Biochemist: The target is nucleoside diphosphate kinase from Nosematidae: MSERTFVMIKPEGAQRNIVGQIISRFERKGLVLKNIKSMIPDVGLVEKHYTHLKDKPFFNDLVSHLSSGLVICMIWEGYKAVEVCRKIIGLTDPLQAPIGSIRGDFAVNVDFNVIHGSDSVENAEKEISLWYGE

The starting design is an 82-residue minibinder: SKYMRAVRRAARLLRRVLEMIEDEDKDYINMLATQIMEDLGAETERGGRRAMAKLRKVEKFLEDNGMYAEAAEAREIIEMLQ

Computed backbone of the complex, before any changes:
């Protein structure tokens, strides 16, 4: 049970006060937090992260966005960590507004993913190497 | 209200688009979707204008990828927000 995965809360997620909720959900599934850090990534790092998209018309928008604010990087370890983290990320509802406010009407349950989780064991190790150094 | 109906239609469209597109394109659409819903949540004229600008980026992406029914829905939502 030494499988590792990389998880990154993107700038939008960091602003939504969901970091503790995410950590709790991963721990409840038996994963172990091996590292956590916050950073504002430089453009070069983000370009390497998105190198597979360099020819897409939206590449520069993505790079600019991910390097524009604070991200929270994490390494999680455990049984099927890659699969478990992605399943939890896909089910996360980042916010519901209280009943009786104007924002209550925005409590339409829209789960737009503000959290990155590695999609394979191979990519997890590449992403850990990139974001945490070789 | 018409505004709230537009917000709900935008959320539904964006979720549907994310289910239909290739994994490599999802980060871009997720970025726009998050920003659109935040902009609309402000419930201000400025927020609405910013959301419409981003919805036009979604519309262009959809047209470029041959998703014309979804692009038409994006256009209708933009019209509702004006």

Where do they meet?

Structural biologist: The binder's second helix runs past target Lys10, Arg16, Tyr50, Lys56, Phe58, Leu62 and His65, while its first helix rests against the target's loop residues Phe106 and Phe112. All structures and binding effects here are computed, not measured. Each variant is built on and compared with the best design so far, the reference.

Biochemist: Binder Glu24 lies against target Leu53 and forms a salt bridge with Lys56. With proline in its place, does the binder attach better?

Structural biologist: No, it is predicted to attach far less well, and no reliable pose emerges. Proline lacks both the charge and a backbone amide hydrogen, so it may disturb pairing and helix geometry.

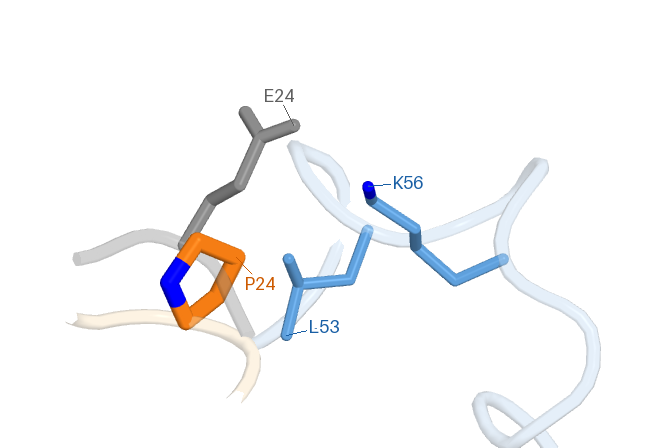
Proline (orange) in place of Glu24 (gray), with target Leu53 and Lys56 (blue). Only one of the repeated predictions is pictured each time, with dashes for its possible hydrogen bonds; some don't hold up in repeat predictions, and the text doesn't count them.

Biochemist: Binder Gln35 hydrogen-bonds to target His65. Does glutamate in its place make a tighter or looser binder?

Structural biologist: Looser, by prediction. Glutamate only grazes His65, and probably cannot reproduce the amide's hydrogen bond.

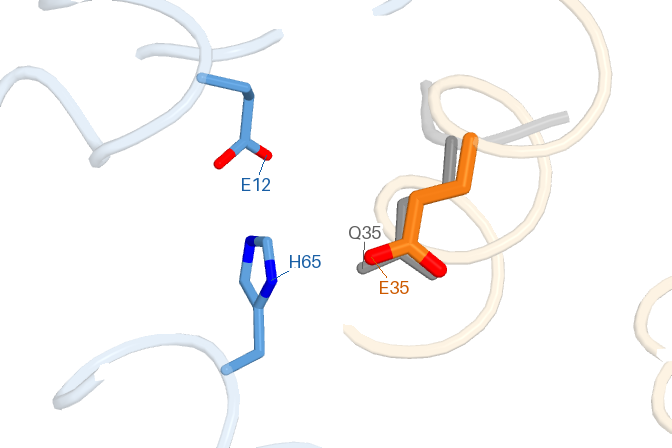
Glutamate in place of Gln35, with target Glu12 and His65.

Biochemist: Binder Asp27 pairs with target Lys10, hydrogen-bonds to Tyr50 and touches Leu62; binder Leu40 brushes target Phe106. Do asparagine in place of Asp27 and glutamate in place of Leu40 strengthen or weaken binding?

Structural biologist: Neither; predicted binding stays about the same, so neither is kept. Asn27 hardly reaches those partners, and Glu40 has no lasting contact. The pose shifts, and a new hydrogen bond from binder Tyr28 to target Asp61 may compensate.

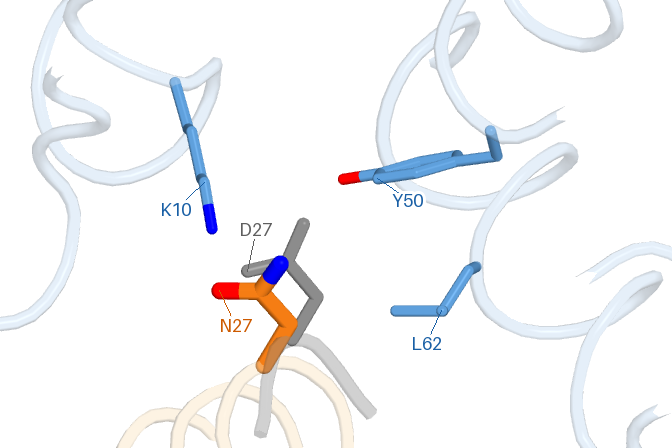
Asparagine in place of Asp27, with target Lys10, Tyr50 and Leu62.

Biochemist: Binder Tyr28 touches target Phe58 and Leu62, and binder Met31 touches target Asp61, Leu62 and His65. With tryptophan in place of Tyr28 and alanine in place of Met31, is binding more or less avid?

Structural biologist: Far less avid in the prediction, with no dependable pose. Tryptophan may crowd the site, or alanine leave a gap; their effects cannot be separated.

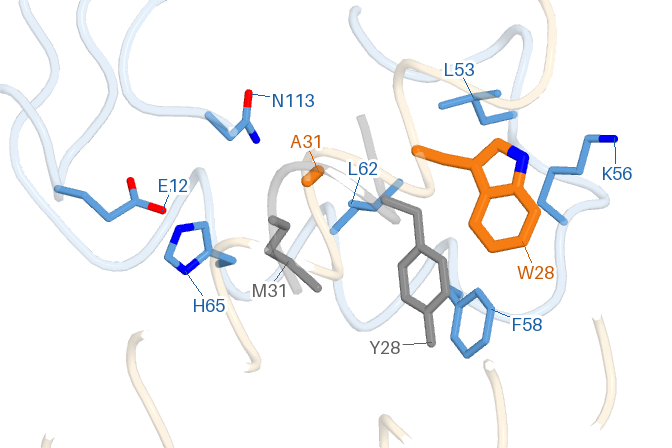
Tryptophan in place of Tyr28 and alanine in place of Met31, with target Phe58, Leu62 and His65.

Biochemist: Does glycine in place of Asp27, the partner of target Lys10, Tyr50 and Leu62, tighten or loosen the complex?

Structural biologist: It greatly loosens the modelled complex, leaving the binder's placement uncertain. Since the asparagine variant tolerates faded contacts, glycine's flexibility in a helix may add to the damage.

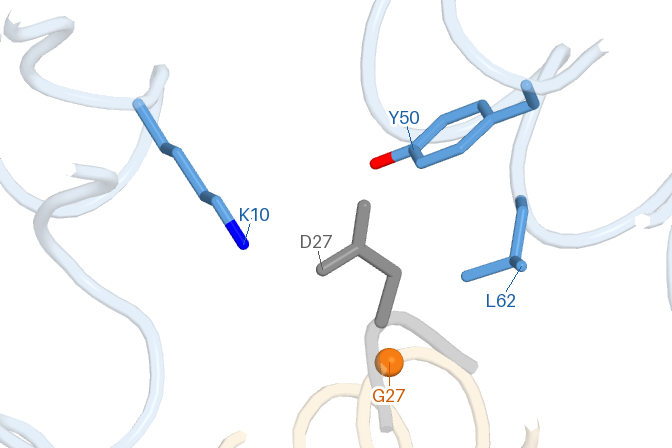
Glycine in place of Asp27, with target Lys10, Tyr50 and Leu62.

Biochemist: Binder Leu18 touches target Phe112, and Lys57, in the binder's third helix, pairs with target Asp61. Does tyrosine in place of each reduce the hold?

Structural biologist: Yes, the predicted hold is reduced. Tyr18 meets target Phe112 and hydrogen-bonds to Asn113, while Tyr57 meets target Pro57 and Phe58. But the pose shifts, and binder Glu24 and Asp25 lose their salt bridges to target Lys56. The lost charge pairs probably outweigh the gains.

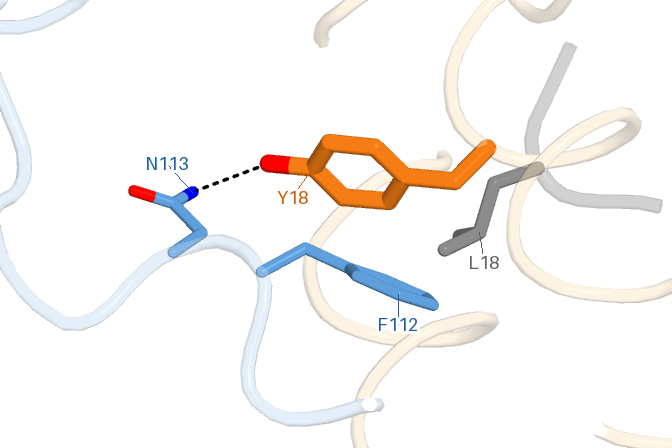
Tyrosine in place of Leu18, with target Phe112 and Asn113.

Biochemist: Back at Asp27, beside target Lys10, Tyr50 and Leu62, does proline in its place make the binder attach better?

Structural biologist: No, it is expected to attach less well. Proline keeps only the Leu62 contact, apparently with nothing to offset the lost polar interactions.

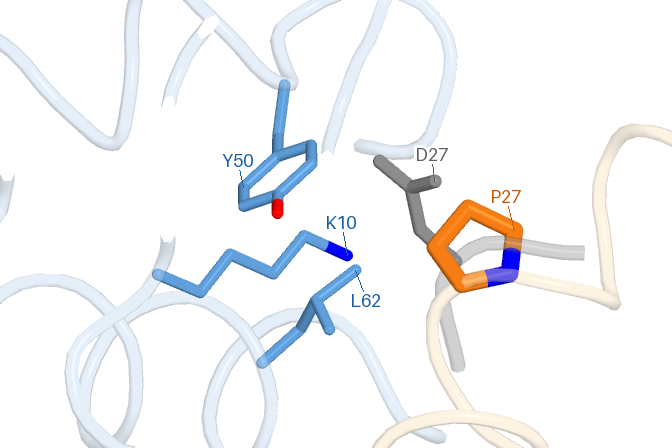
Proline in place of Asp27, with target Lys10, Tyr50 and Leu62.

Biochemist: Binder Ala33 sits against target Phe112. Is the variant with tyrosine in its place tighter or looser?

Structural biologist: Looser, as computed. Tyrosine loses that contact and merely skims target Asn109 and Asn113, suggesting that the ring is too large to fit.

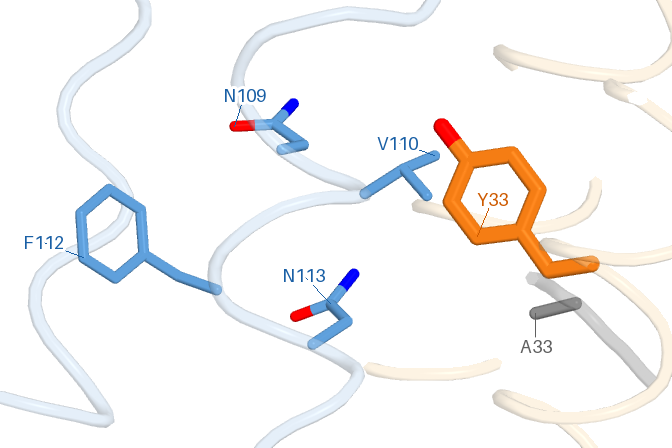
Tyrosine in place of Ala33, with target Asn109, Phe112 and Asn113.

Biochemist: Binder Thr34 touches target Glu12 and Val114. Does asparagine in its place strengthen or weaken binding?

Structural biologist: It is predicted to strengthen it, and this variant becomes the reference. Asn34 stays against target Glu12 and hydrogen-bonds to Arg16, probably because its amide reaches farther than threonine's hydroxyl.

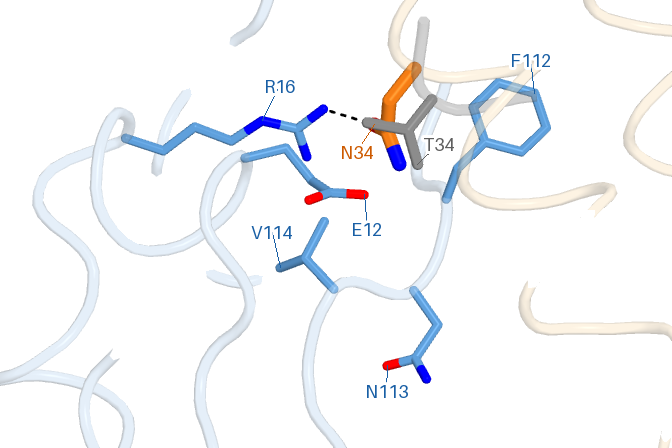
Asparagine in place of Thr34, with target Glu12, Arg16 and Val114.

Biochemist: In this reference, binder Arg8 just brushes target Phe106. With asparagine in its place, is binding more or less avid?

Structural biologist: About equally avid by prediction, so Arg8 stays. Asparagine's contact is similarly faint. Binder Val7 and Ala11 lose contact with target Phe106 and Val110, respectively, suggesting that this stretch contributes little.

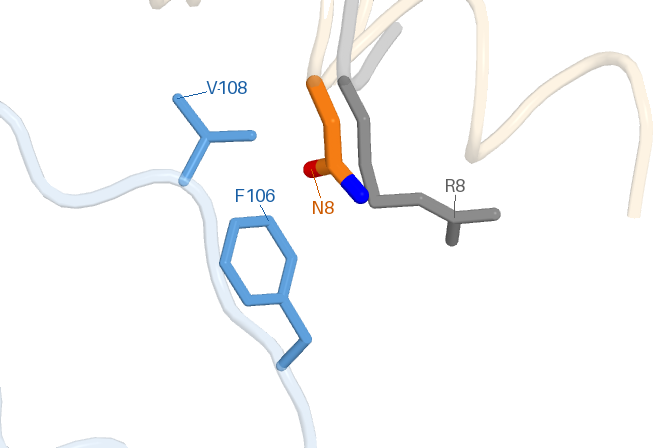
Asparagine in place of Arg8, with target Phe106 and Val108.

Biochemist: Binder Asp23, in the second helix, has no consistent partner. Does glutamate in its place tighten or loosen the complex?

Structural biologist: It tightens the modelled complex and joins Asn34 in the reference. Glu23 forms a salt bridge with target Arg86, which the extra methylene presumably brings within reach.

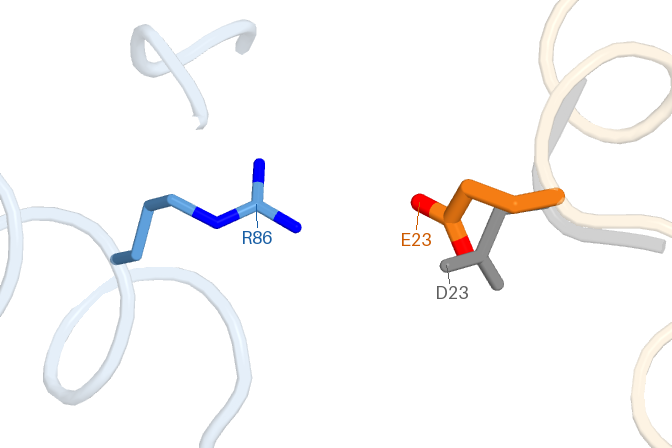
Glutamate in place of Asp23, with target Arg86.

Biochemist: Binder Asn30 rests on target Asn113 and hydrogen-bonds to its backbone. Does glutamine in its place reduce the hold?

Structural biologist: Yes, the predicted hold falls sharply. Gln30 scarcely meets target Lys10 and Asn113. Binder Asn34 also loses its bond to target Arg16, and binder Met4 leaves target Phe106. Here, extra length seems to spoil a close fit.

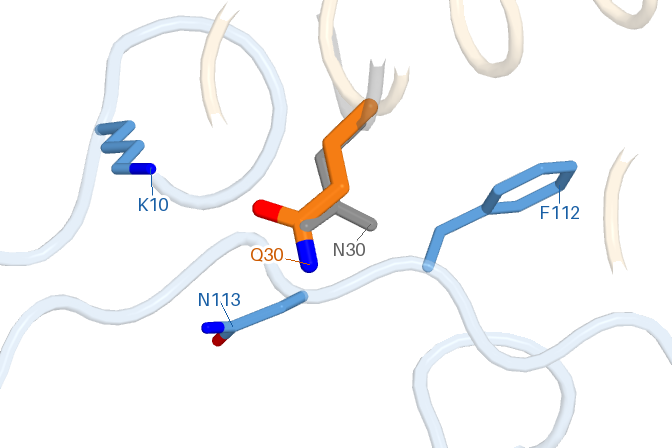
Glutamine in place of Asn30, with target Lys10, Phe112 and Asn113.

Biochemist: With threonine in place of Asn30, that backbone partner of target Asn113, does the binder attach better?

Structural biologist: No, less well in the model. Threonine touches target Phe112 and Asn113 but lacks the backbone hydrogen bond, which probably explains the loss.

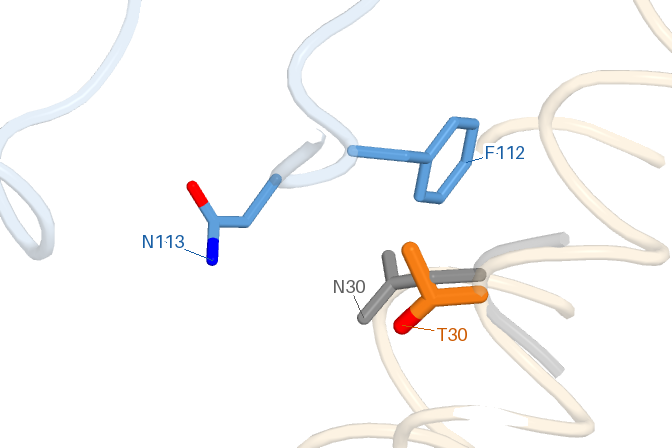
Threonine in place of Asn30, with target Phe112 and Asn113.

Biochemist: Binder Arg15 and Ala33 both touch target Phe112. Do leucine in place of Arg15 and valine in place of Ala33 strengthen or weaken binding?

Structural biologist: They are predicted to weaken it greatly. Neither maintains a contact, and the pose shifts. Binder Leu14 leaves target Phe112, while binder Ala11 replaces Met4 and Val7 against target Phe106. Disrupted packing around Phe112 is a likely cause, though neither substitution can be singled out.

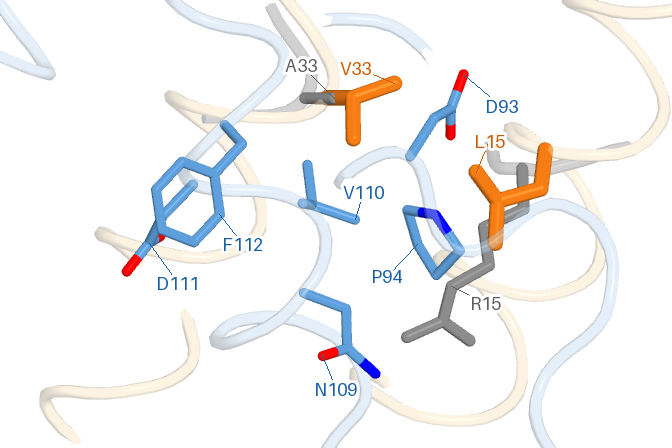
Leucine in place of Arg15 and valine in place of Ala33, with target Asp111 and Phe112.

Biochemist: Binder Val7 touches target Phe106, while binder Leu40 now has no regular partner. With alanine in place of Val7 and serine in place of Leu40, is binding more or less avid?

Structural biologist: More avid, as computed, and both enter the reference. Neither new residue keeps a target contact, but binder Ala11 now meets target Phe112. Smaller side chains may let the binder settle, though the contacts leave the gain largely unexplained.

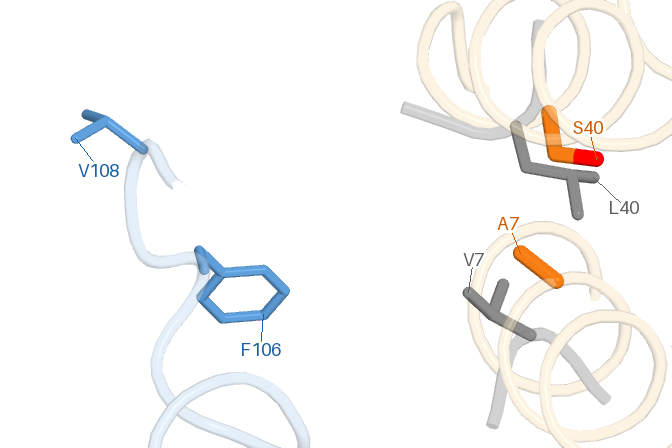
Alanine in place of Val7 and serine in place of Leu40, with target Phe106 and Val108.

Biochemist: Binder Asp25 pairs with target Lys56 and touches Phe58. Does valine in its place tighten or loosen the complex?

Structural biologist: Neither; modelled binding is about unchanged, and Asp25 stays. Valine retains the Phe58 contact, but the Lys56 salt bridges from binder positions 24 and 25 both disappear. Nonpolar packing may compensate.

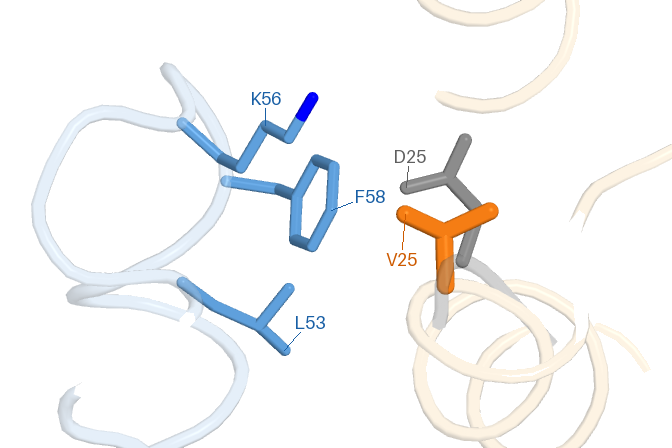
Valine in place of Asp25, with target Leu53, Lys56 and Phe58.

Biochemist: Does serine in place of Asn30, which bonds to the backbone of target Asn113, reduce the hold?

Structural biologist: Yes, the expected hold is reduced. Serine hydrogen-bonds to Asn113, but binder Ala11 and Leu14 leave target Phe112, and binder Arg15 loses its salt bridge to target Asp111. The shorter side chain may seat this loop differently.

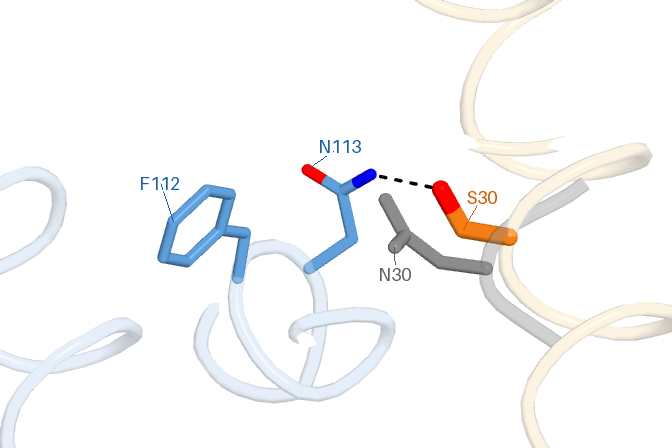
Serine in place of Asn30, with target Phe112 and Asn113.

Biochemist: Binder Glu23 pairs with target Arg86; binder Glu24 pairs with target Lys56 and touches Leu53. With lysine in place of Glu23 and aspartate in place of Glu24, is the variant tighter or looser?

Structural biologist: Neither; predicted affinity roughly matches the reference, which stands. Lys23 pairs with target Asp119, Asp24 keeps only target Leu53, and binder Glu22 takes over target Lys56. The new salt bridges plausibly balance those lost.

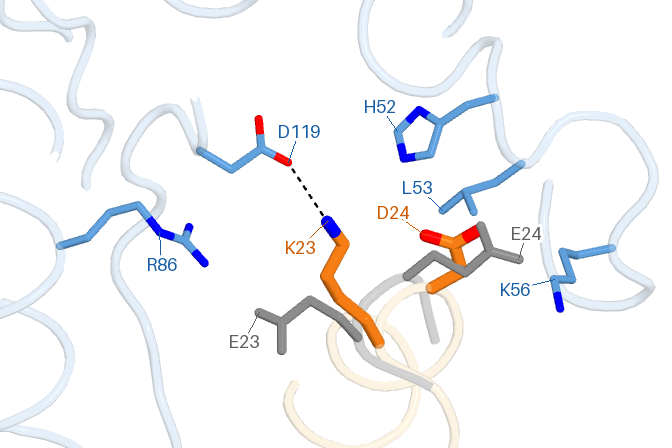
Lysine in place of Glu23 and aspartate in place of Glu24, with target Leu53, Lys56, Arg86 and Asp119.

Biochemist: Which design ranks best overall?

Structural biologist: The one carrying Ala7, Glu23, Asn34 and Ser40, predicted to bind far better than the start, with a confidently modelled interface: SKYMRAARRAARLLRRVLEMIEEEDKDYINMLANQIMEDSGAETERGGRRAMAKLRKVEKFLEDNGMYAEAAEAREIIEMLQ

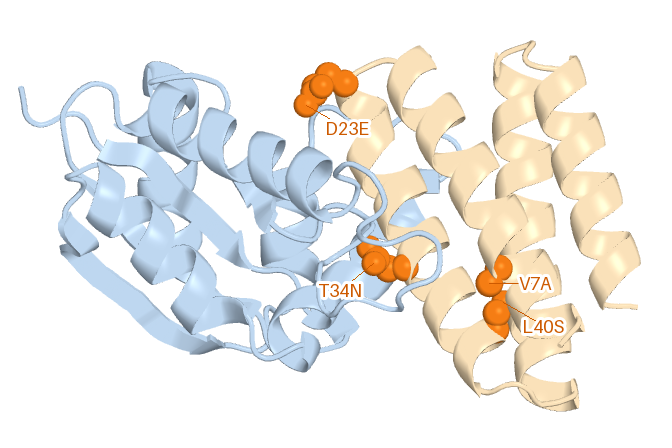
The final complex, with the target pale blue, the binder pale orange and the substituted side chains as orange spheres.

Biochemist: What does this target want from a binder?

Structural biologist: The predictions favor a second helix with precisely sized polar side chains: Asn30 for the backbone of target Asn113, Asn34 for target Arg16, Glu23 for target Arg86, and Asp27 for target Lys10 and Tyr50. Charge pairing at binder positions 23 to 25 tolerates some rearrangement.

They also favor surrounding target Phe112 with binder Ala11, Leu14, Arg15, Leu18, Ala33 and Met37. The binder's aromatic Tyr28 and Phe61 cover target Phe58, its Met31 lies on target Leu62, and its Lys57 pairs with target Asp61. Contact with target Phe106 appears dispensable.

In the binder, they disfavor proline at 24 or 27, glycine at 27, glutamate at 35, bulk at 33, and glutamine, threonine or serine at 30. The joint substitutions at 28 and 31, 18 and 57, and 15 and 33 are disfavored as pairs.